The target is a glycolipid transfer protein domain-containing protein from oysters (Ostreidae).

Target sequence: MAEFEEDAKKDFDLEVVEVNFRESLKEDHDVDLKCYLRAYSELARFFRLCGTLFYFVAKDLEGKINVITDLMQKNNQSYCTVRALMLQEASSSQRPGACALLRLHRALELILQFMARLSKSSDDERTSDIAAEVYKNTMAKHDTWLVQKLAGFAMYTLPSRKTLIETMCKQDYEQSSLLVQRATEAGKPVFDAIELEFTSRGMN

Starting minibinder sequence: MTLEEMVRDVAREYRERRDEDASIFTAQLVFLAAYAAHRKKGGSASKEEFLELARRVLKEEGVENEDEIVEGVREQLQ

Co-folded model of the target and the binder:
């Protein structure tokens, strides 16, 4: 009870993202979904801090996390890793876990590239410009025309780079590039492993 | 782009592509995002001016469920 309330009030923590992405990747390149979803839950909390429109982004991501979490609770052996999930649903006409995971997977490409670009940019660069470029190169091809319009308008409501970095890195602004870089470097191999699973099975 | 131009662009595409996996909730978010972008750029339109504009433009573009769209946006603006 008290620990849960304390966790809900904690600032966004890039170390939670980094550590859980690193722990999720097994030596055989399977991905532990418990750790993956912990990292992703922290990323969803970040969007809650970015403004009202991004609260809806957070809710969408949390919904997908909850789909997989619920499947894990009902059948942990079949849903504990990405490969297990894929095998469980490969012969099924309905693929609720794979669909949710694909949505998270595609969003992760945008998130990691945006974070990488923020770490390399200066405070004078507009986050709307950075976000628009990343969106065009990653997520736009997966979105309907209506969602593309939503993304186009929402980017103008993003906080400044300084505000985003302060939110991501708590109070250690001087180390911000390193902290963001570590999180993106931890996430990239996880993204690549999941991409290979989707591509090799034709489930994307 | 003016607020009216943004609203008209969305309304026209919504009418033309309505059978392409477009949810009314998502459409409401697009109008909300257009208004937020307008205000972020220093635009002065009030919430009610925006809602009246959206209703007028949706009707002009032939969208038959304009009341449902506008009322959902009104709820999000509260």
């Amino acid at each position: 009870m008290a620990e849960f309330e304390e966790d809900a009030k904690k600032d966004f923590d890039l170390e939670v993202v980094e550590v859980n992405f690193r722990e999720s990747l097994k030596e055989d390149h399977d991905v532990d979904l418990k750790c993956y979803l912990r990292a992703y839950s922290e990323l969803a909390r970040f969007f809650r801090l970015c403004g009202t429109l991004f609260y809806f982004v957070a809710k969408d991501l949390e919904g997908k996390i909850n789909v997989i979490t619920d499947l894990m609770q009902k059948n942990n052996q079949s849903y504990c890793t990405v490969r297990a999930l894929m095998l469980q649903e490969a012969s099924s006409s309905q693929r609720p876990g794979a669909c949710a995971l694909l949505r998270l997977h595609r969003a992760l490409e945008l998130i990691l590239q945006f974070m990488a670009r923020l770490s390399k940019s200066s405070d004078d660069e507009r986050t709307s410009d950075i976000a628009a470029e990343v969106y065009k190169n990653t997520m736009a091809k997966h979105d309907t025309w209506l969602v593309q319009k939503l993304a186009g308008f929402a980017m103008y409501t993003l906080p400044s780079r300084k505000t985003l970095i302060e939110t991501m890195c708590k109070q250690d602004y001087e180390q911000s590039s390193l902290l963001v870089q570590r999180a993106t470097e931890a996430g990239k191999p996880v993204f690549d492993a999941i991409e290979l699973e989707f591509t090799s099975r034709g489930m994307n | 782009m003016t607020l009216e131009e943004m609203v008209r662009d969305v309304a026209r595409e919504y009418r033309e592509r309505r059978d392409e996996d477009a949810s009314i909730f998502t459409a409401q978010l697009v109008f909300l995002a257009a208004y937020a972008a307008h205000r972020k750029k220093g635009g002065s339109a009030s919430k009610e001016e925006f809602l009246e504009l959206a209703r007028r433009v949706l009707k002009e573009e032939g969208v038959e469920n304009e009341d449902e769209i506008v009322e959902g946006v009104r709820e999000q603006l509260q």

All structures and outcomes described here are computed, and none has been confirmed by experiment.

The binder with K to Y at position 41 is a weaker predicted hit than the starting design, which remains the current lead. K41, in helix 2, lies against target Y156, and the variant has no reliably modelled pose. A flexible lysine may settle along that ring more easily than a rigid tyrosine can.

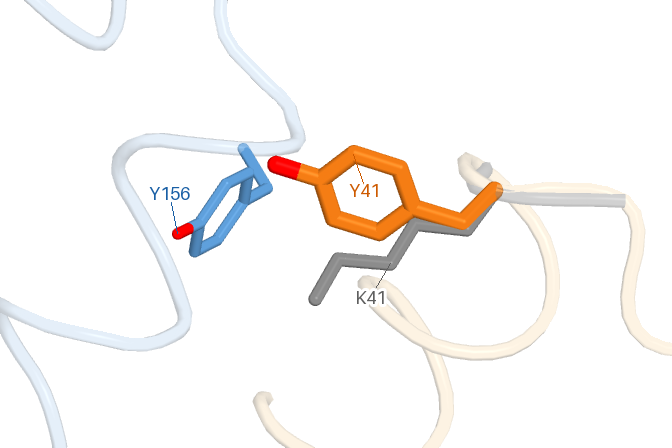
K to Y at position 41, overlaid on the earlier design's pose, with the old side chain in gray, the new one in orange and target Y156 in blue. These views use one predicted model apiece and draw its polar contacts as dashes; a bond that most other predictions lack is treated as absent in the text.

If the binder is edited by E to H at position 13, it is predicted to bind less strongly than the current lead. From helix 1, E13 rests against target W145 and forms a salt bridge with target K149. The variant's placement is uncertain, but histidine lacks the negative charge, so loss of that ion pair is a plausible cause.

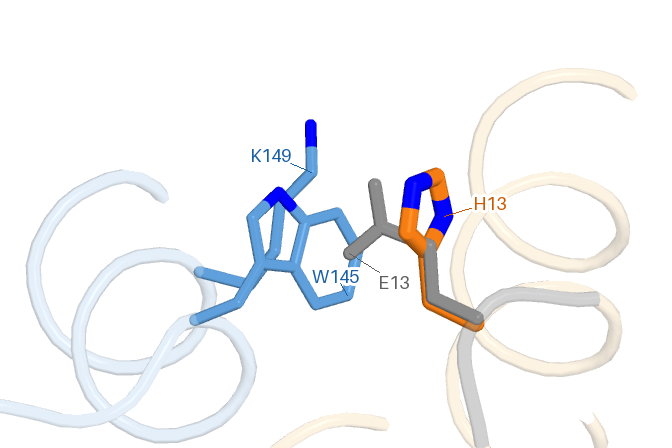
E to H at position 13, with target W145 and K149.

For the design with L to F at position 29, predicted binding deteriorates sharply. L29, in helix 2, meets target F56 and L150, and no dependable complex emerges after the substitution. Both side chains are hydrophobic, which suggests that the larger, flatter phenylalanine is a poor match in shape.

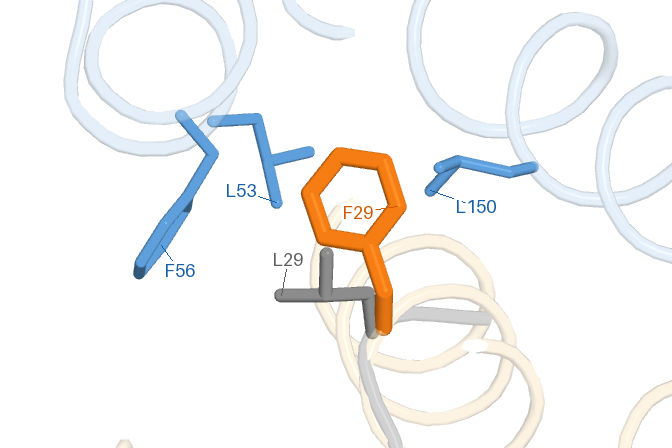
L to F at position 29, overlaid on the earlier design's pose, with target L53, F56 and L150.

The binder with R to V at position 17 is a far weaker predicted hit than the current lead. R17 joins its helix 1 neighbours E13 and Y14 around target W145. The variant cannot be placed with confidence, but valine presumably lacks the reach to cover the indole, and it also favors a helix less than arginine does.

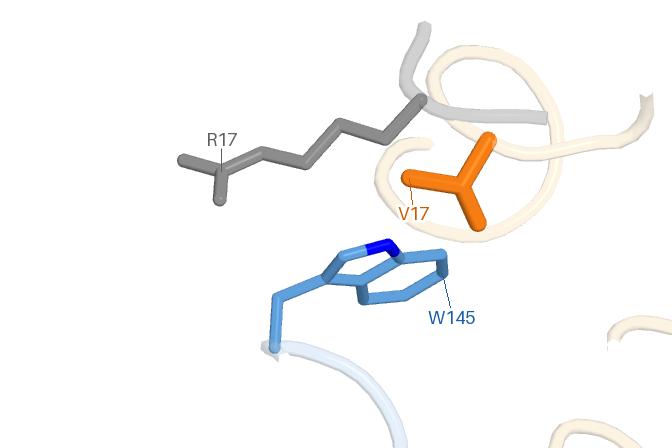
R to V at position 17, overlaid on the earlier design's pose, with target W145.

If the binder receives both D to L at position 21 and A to S at position 36, it is expected to bind much less strongly. In the current lead, loop residue D21 grazes target T144, while A36 in helix 2 makes marginal contact with target L53 and T157. These light contacts do not explain so large a drop, and the variant's pose is unresolved. Neither substitution can be blamed alone.

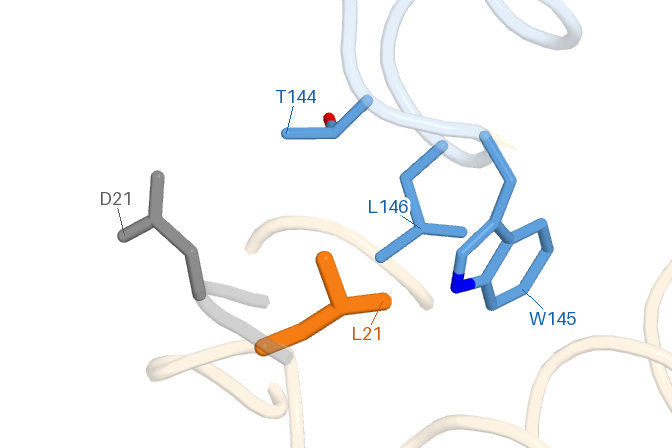
D to L at position 21, with target T144, W145 and L146.

For the design with T to I at position 26, predicted binding persists essentially unchanged, and the current lead is kept. Both side chains sit against target L146 from helix 2. Since both are beta-branched, their shared shape probably matters more here than the threonine hydroxyl.

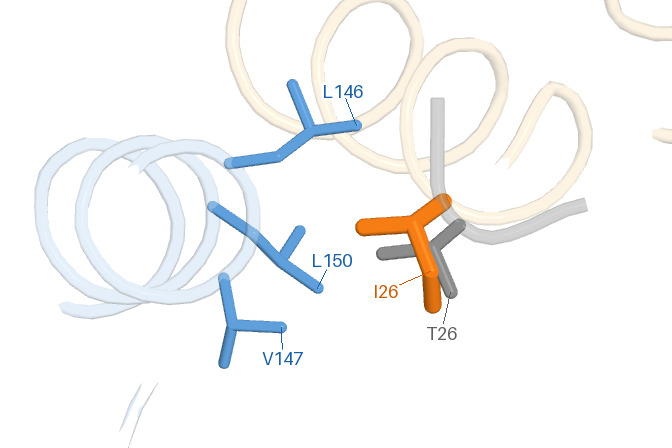
T to I at position 26, with target L146, V147 and L150.

The binder with K to T at position 41 is computed to be a weaker hit than the current lead. The substitution removes the lysine that lies against target Y156 and leaves no trustworthy pose. With both a small threonine and a bulky tyrosine falling short, lysine's flexible reach or its charge appears to be useful.

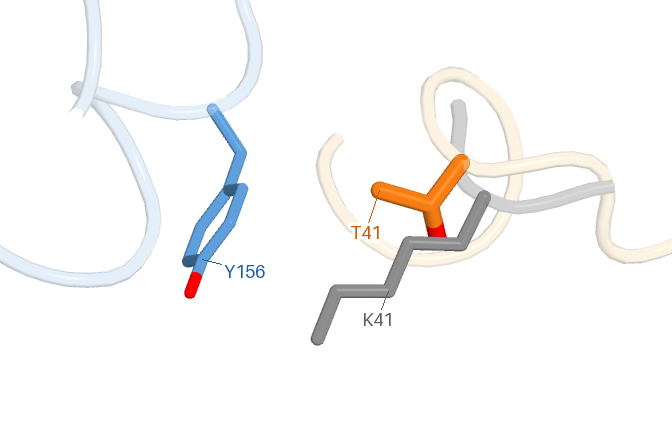
K to T at position 41, with target Y156.

If the binder is edited by K to A at position 40 and Q to L at position 76, it is predicted to bind more strongly, and this design becomes the current lead. K40 in helix 2 skims target Y156, T157 and L158, whereas A40 brushes only Y156. In helix 4, Q76 scarcely reaches target F56, but L76 packs against it. Binder A37 also gains contact with target F153. Added hydrophobic burial is a likely benefit, although the effects of the two substitutions cannot be separated.

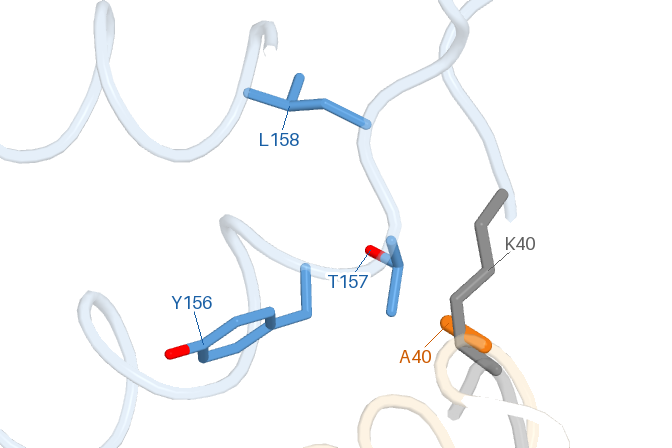
K to A at position 40, with target Y156, T157 and L158.

For the design with A to L at position 33, modelled binding deteriorates relative to the current lead. A33 in helix 2 fits against target L53 and F153, while L33 meets target L150 and F153 in a shifted pose. Binder residues including V10 and T26 gain contact with target W145, but D9 loses its salt bridge to target K149, and F25 and L29 come away from target F56. The larger side chain seems to force the binder into a less favorable position.

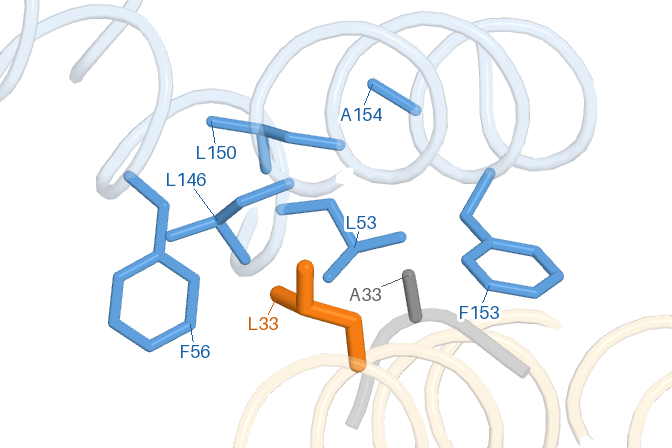
A to L at position 33, with target L53, F56, L146, L150, F153 and A154.

The binder with A to W at position 22 is a much weaker predicted hit than the current lead. A22 sits in a loop, just within reach of target W145 and L146. There may be too little room for an indole, though the variant yields no reliable structure to confirm this.

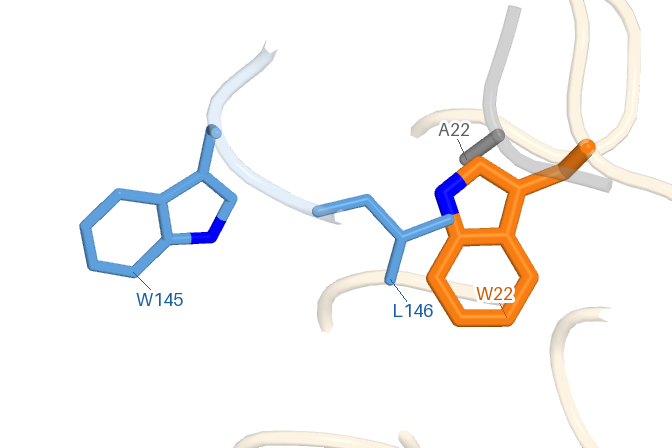
A to W at position 22, with target W145 and L146.

If L to F at position 29 is applied to the current lead, which now carries A40 and L76, the binder is predicted to bind far less strongly. F29 keeps the leucine's contacts with target F56 and L150 and adds target L53, which binder A36 also engages. However, binder F25 and L76 both lose their packing against target F56. The ring probably disrupts its neighbours' fit, consistent with its poor result in the starting design.

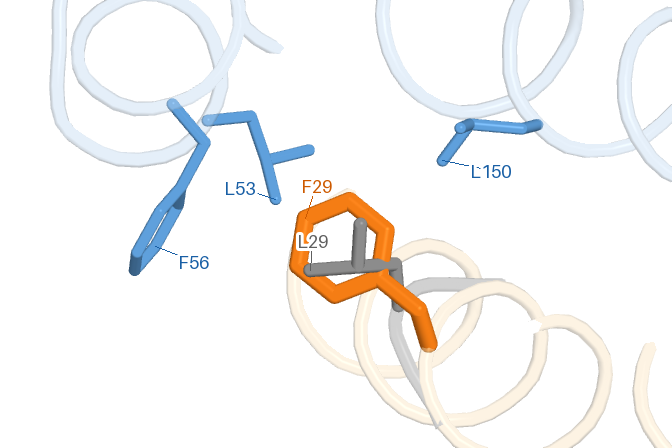
L to F at position 29, with target L53, F56 and L150.

For the design with E to A at position 66, predicted binding improves, and the substitution joins the current lead. Neither side chain at this helix 4 position makes a persistent contact with the target, so the contacts do not explain the gain. An indirect effect on helix stability or overall charge is possible.

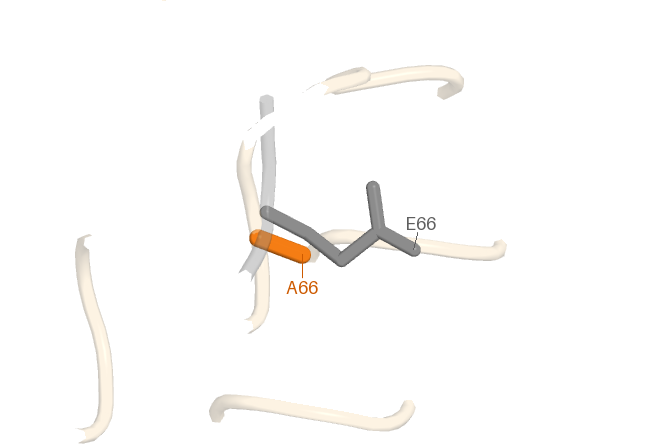
E to A at position 66, with no target residue close enough to be drawn.

The binder with V to S at position 30 is computed to be a far weaker hit than the current lead. V30 in helix 2 occupies the middle of the interface, among target L146, K149, L150 and F153. The variant has no well-defined pose, but a small, polar serine would likely leave this largely hydrophobic site underfilled.

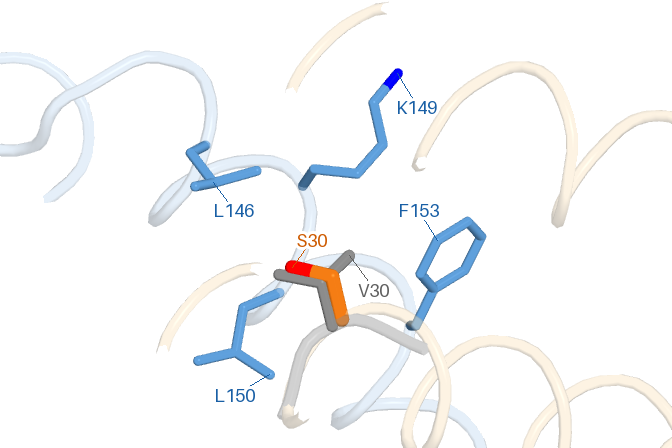
V to S at position 30, overlaid on the earlier design's pose, with target L146, K149, L150 and F153.

If the binder is edited by A to I at position 34, it is expected to bind more strongly, and this design takes over as the current lead. Both residues contact target F153 from helix 2, and the larger isoleucine plausibly covers more of the ring. The gain comes even though binder A40 loses packing against target Y156.

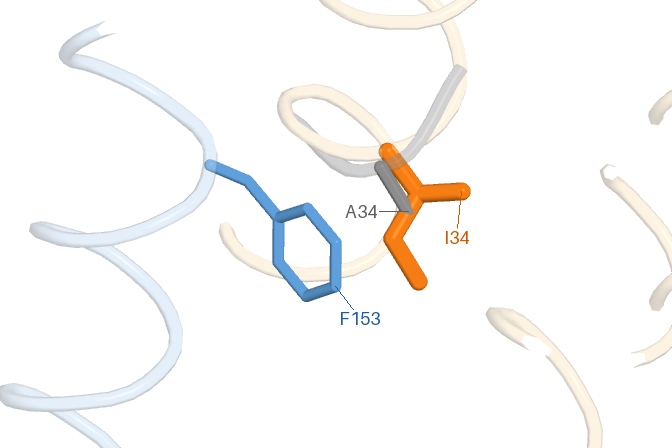
A to I at position 34, with target F153.

For the design with F to Y at position 25, predicted binding stays about the same, and the substitution is not carried forward. F25 in helix 2 packs against target F56, whereas Y25 only grazes it. Binder L32 gains contact with the same ring, which may offset the loss.

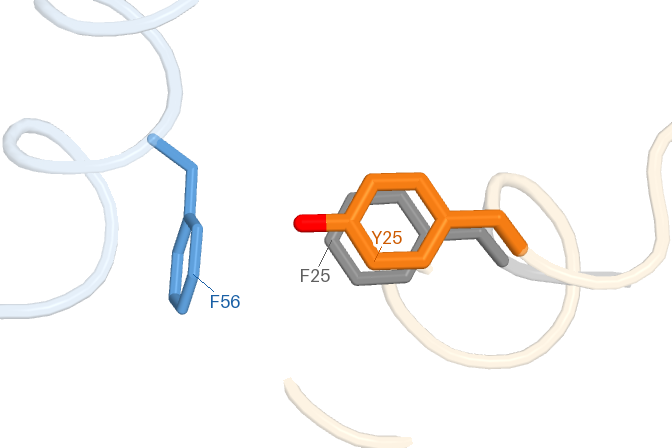
F to Y at position 25, with target F56.

The best design overall combines K to A at position 40, Q to L at position 76, E to A at position 66 and A to I at position 34. Its predicted binding is far better than that of the starting design, and its interface is modelled with confidence.

Final sequence: MTLEEMVRDVAREYRERRDEDASIFTAQLVFLAIYAAHRAKGGSASKEEFLELARRVLKEEGVENADEIVEGVRELLQ

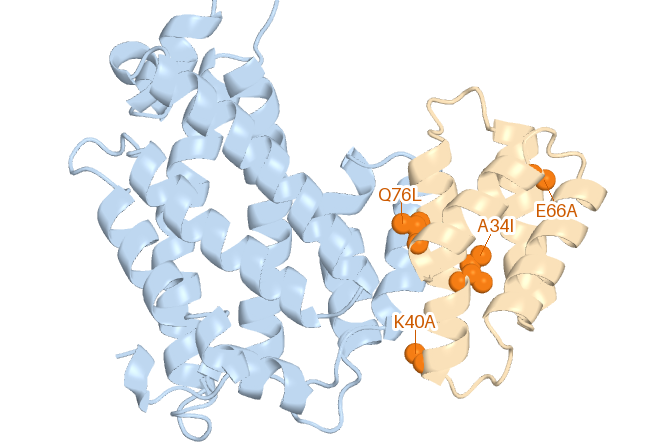
The whole final complex, with the target in pale blue, the binder in pale orange and the side chains that differ from the start as orange spheres.

For this target, the predictions favor a closely fitted hydrophobic face on binder helix 2, laid across target L53, F56, L146, L150 and F153. Its core does best with valine at position 30, leucine at 29, a small alanine at 33 and a larger isoleucine at 34. The edge is more tolerant, accepting threonine or isoleucine at 26 and phenylalanine or tyrosine at 25. Leucine at 76 adds packing against target F56 and is favored together with alanine at 40, while alanine at 66 helps without a steady contact.

Around this core, the predictions favor long, charged binder side chains: E13 pairs with target K149 alongside binder D9, R17 covers target W145, and K41 lies against target Y156. Binder M6 and V10 on target F153, and Y14 on target W145, complete the helix 1 contacts, although no alternatives are examined there. The changes to avoid are extra bulk at binder positions 22, 29 and 33, a small polar residue at 30, leucine at 21 combined with serine at 36, and loss of the long, charged residues at 13, 17 and 41.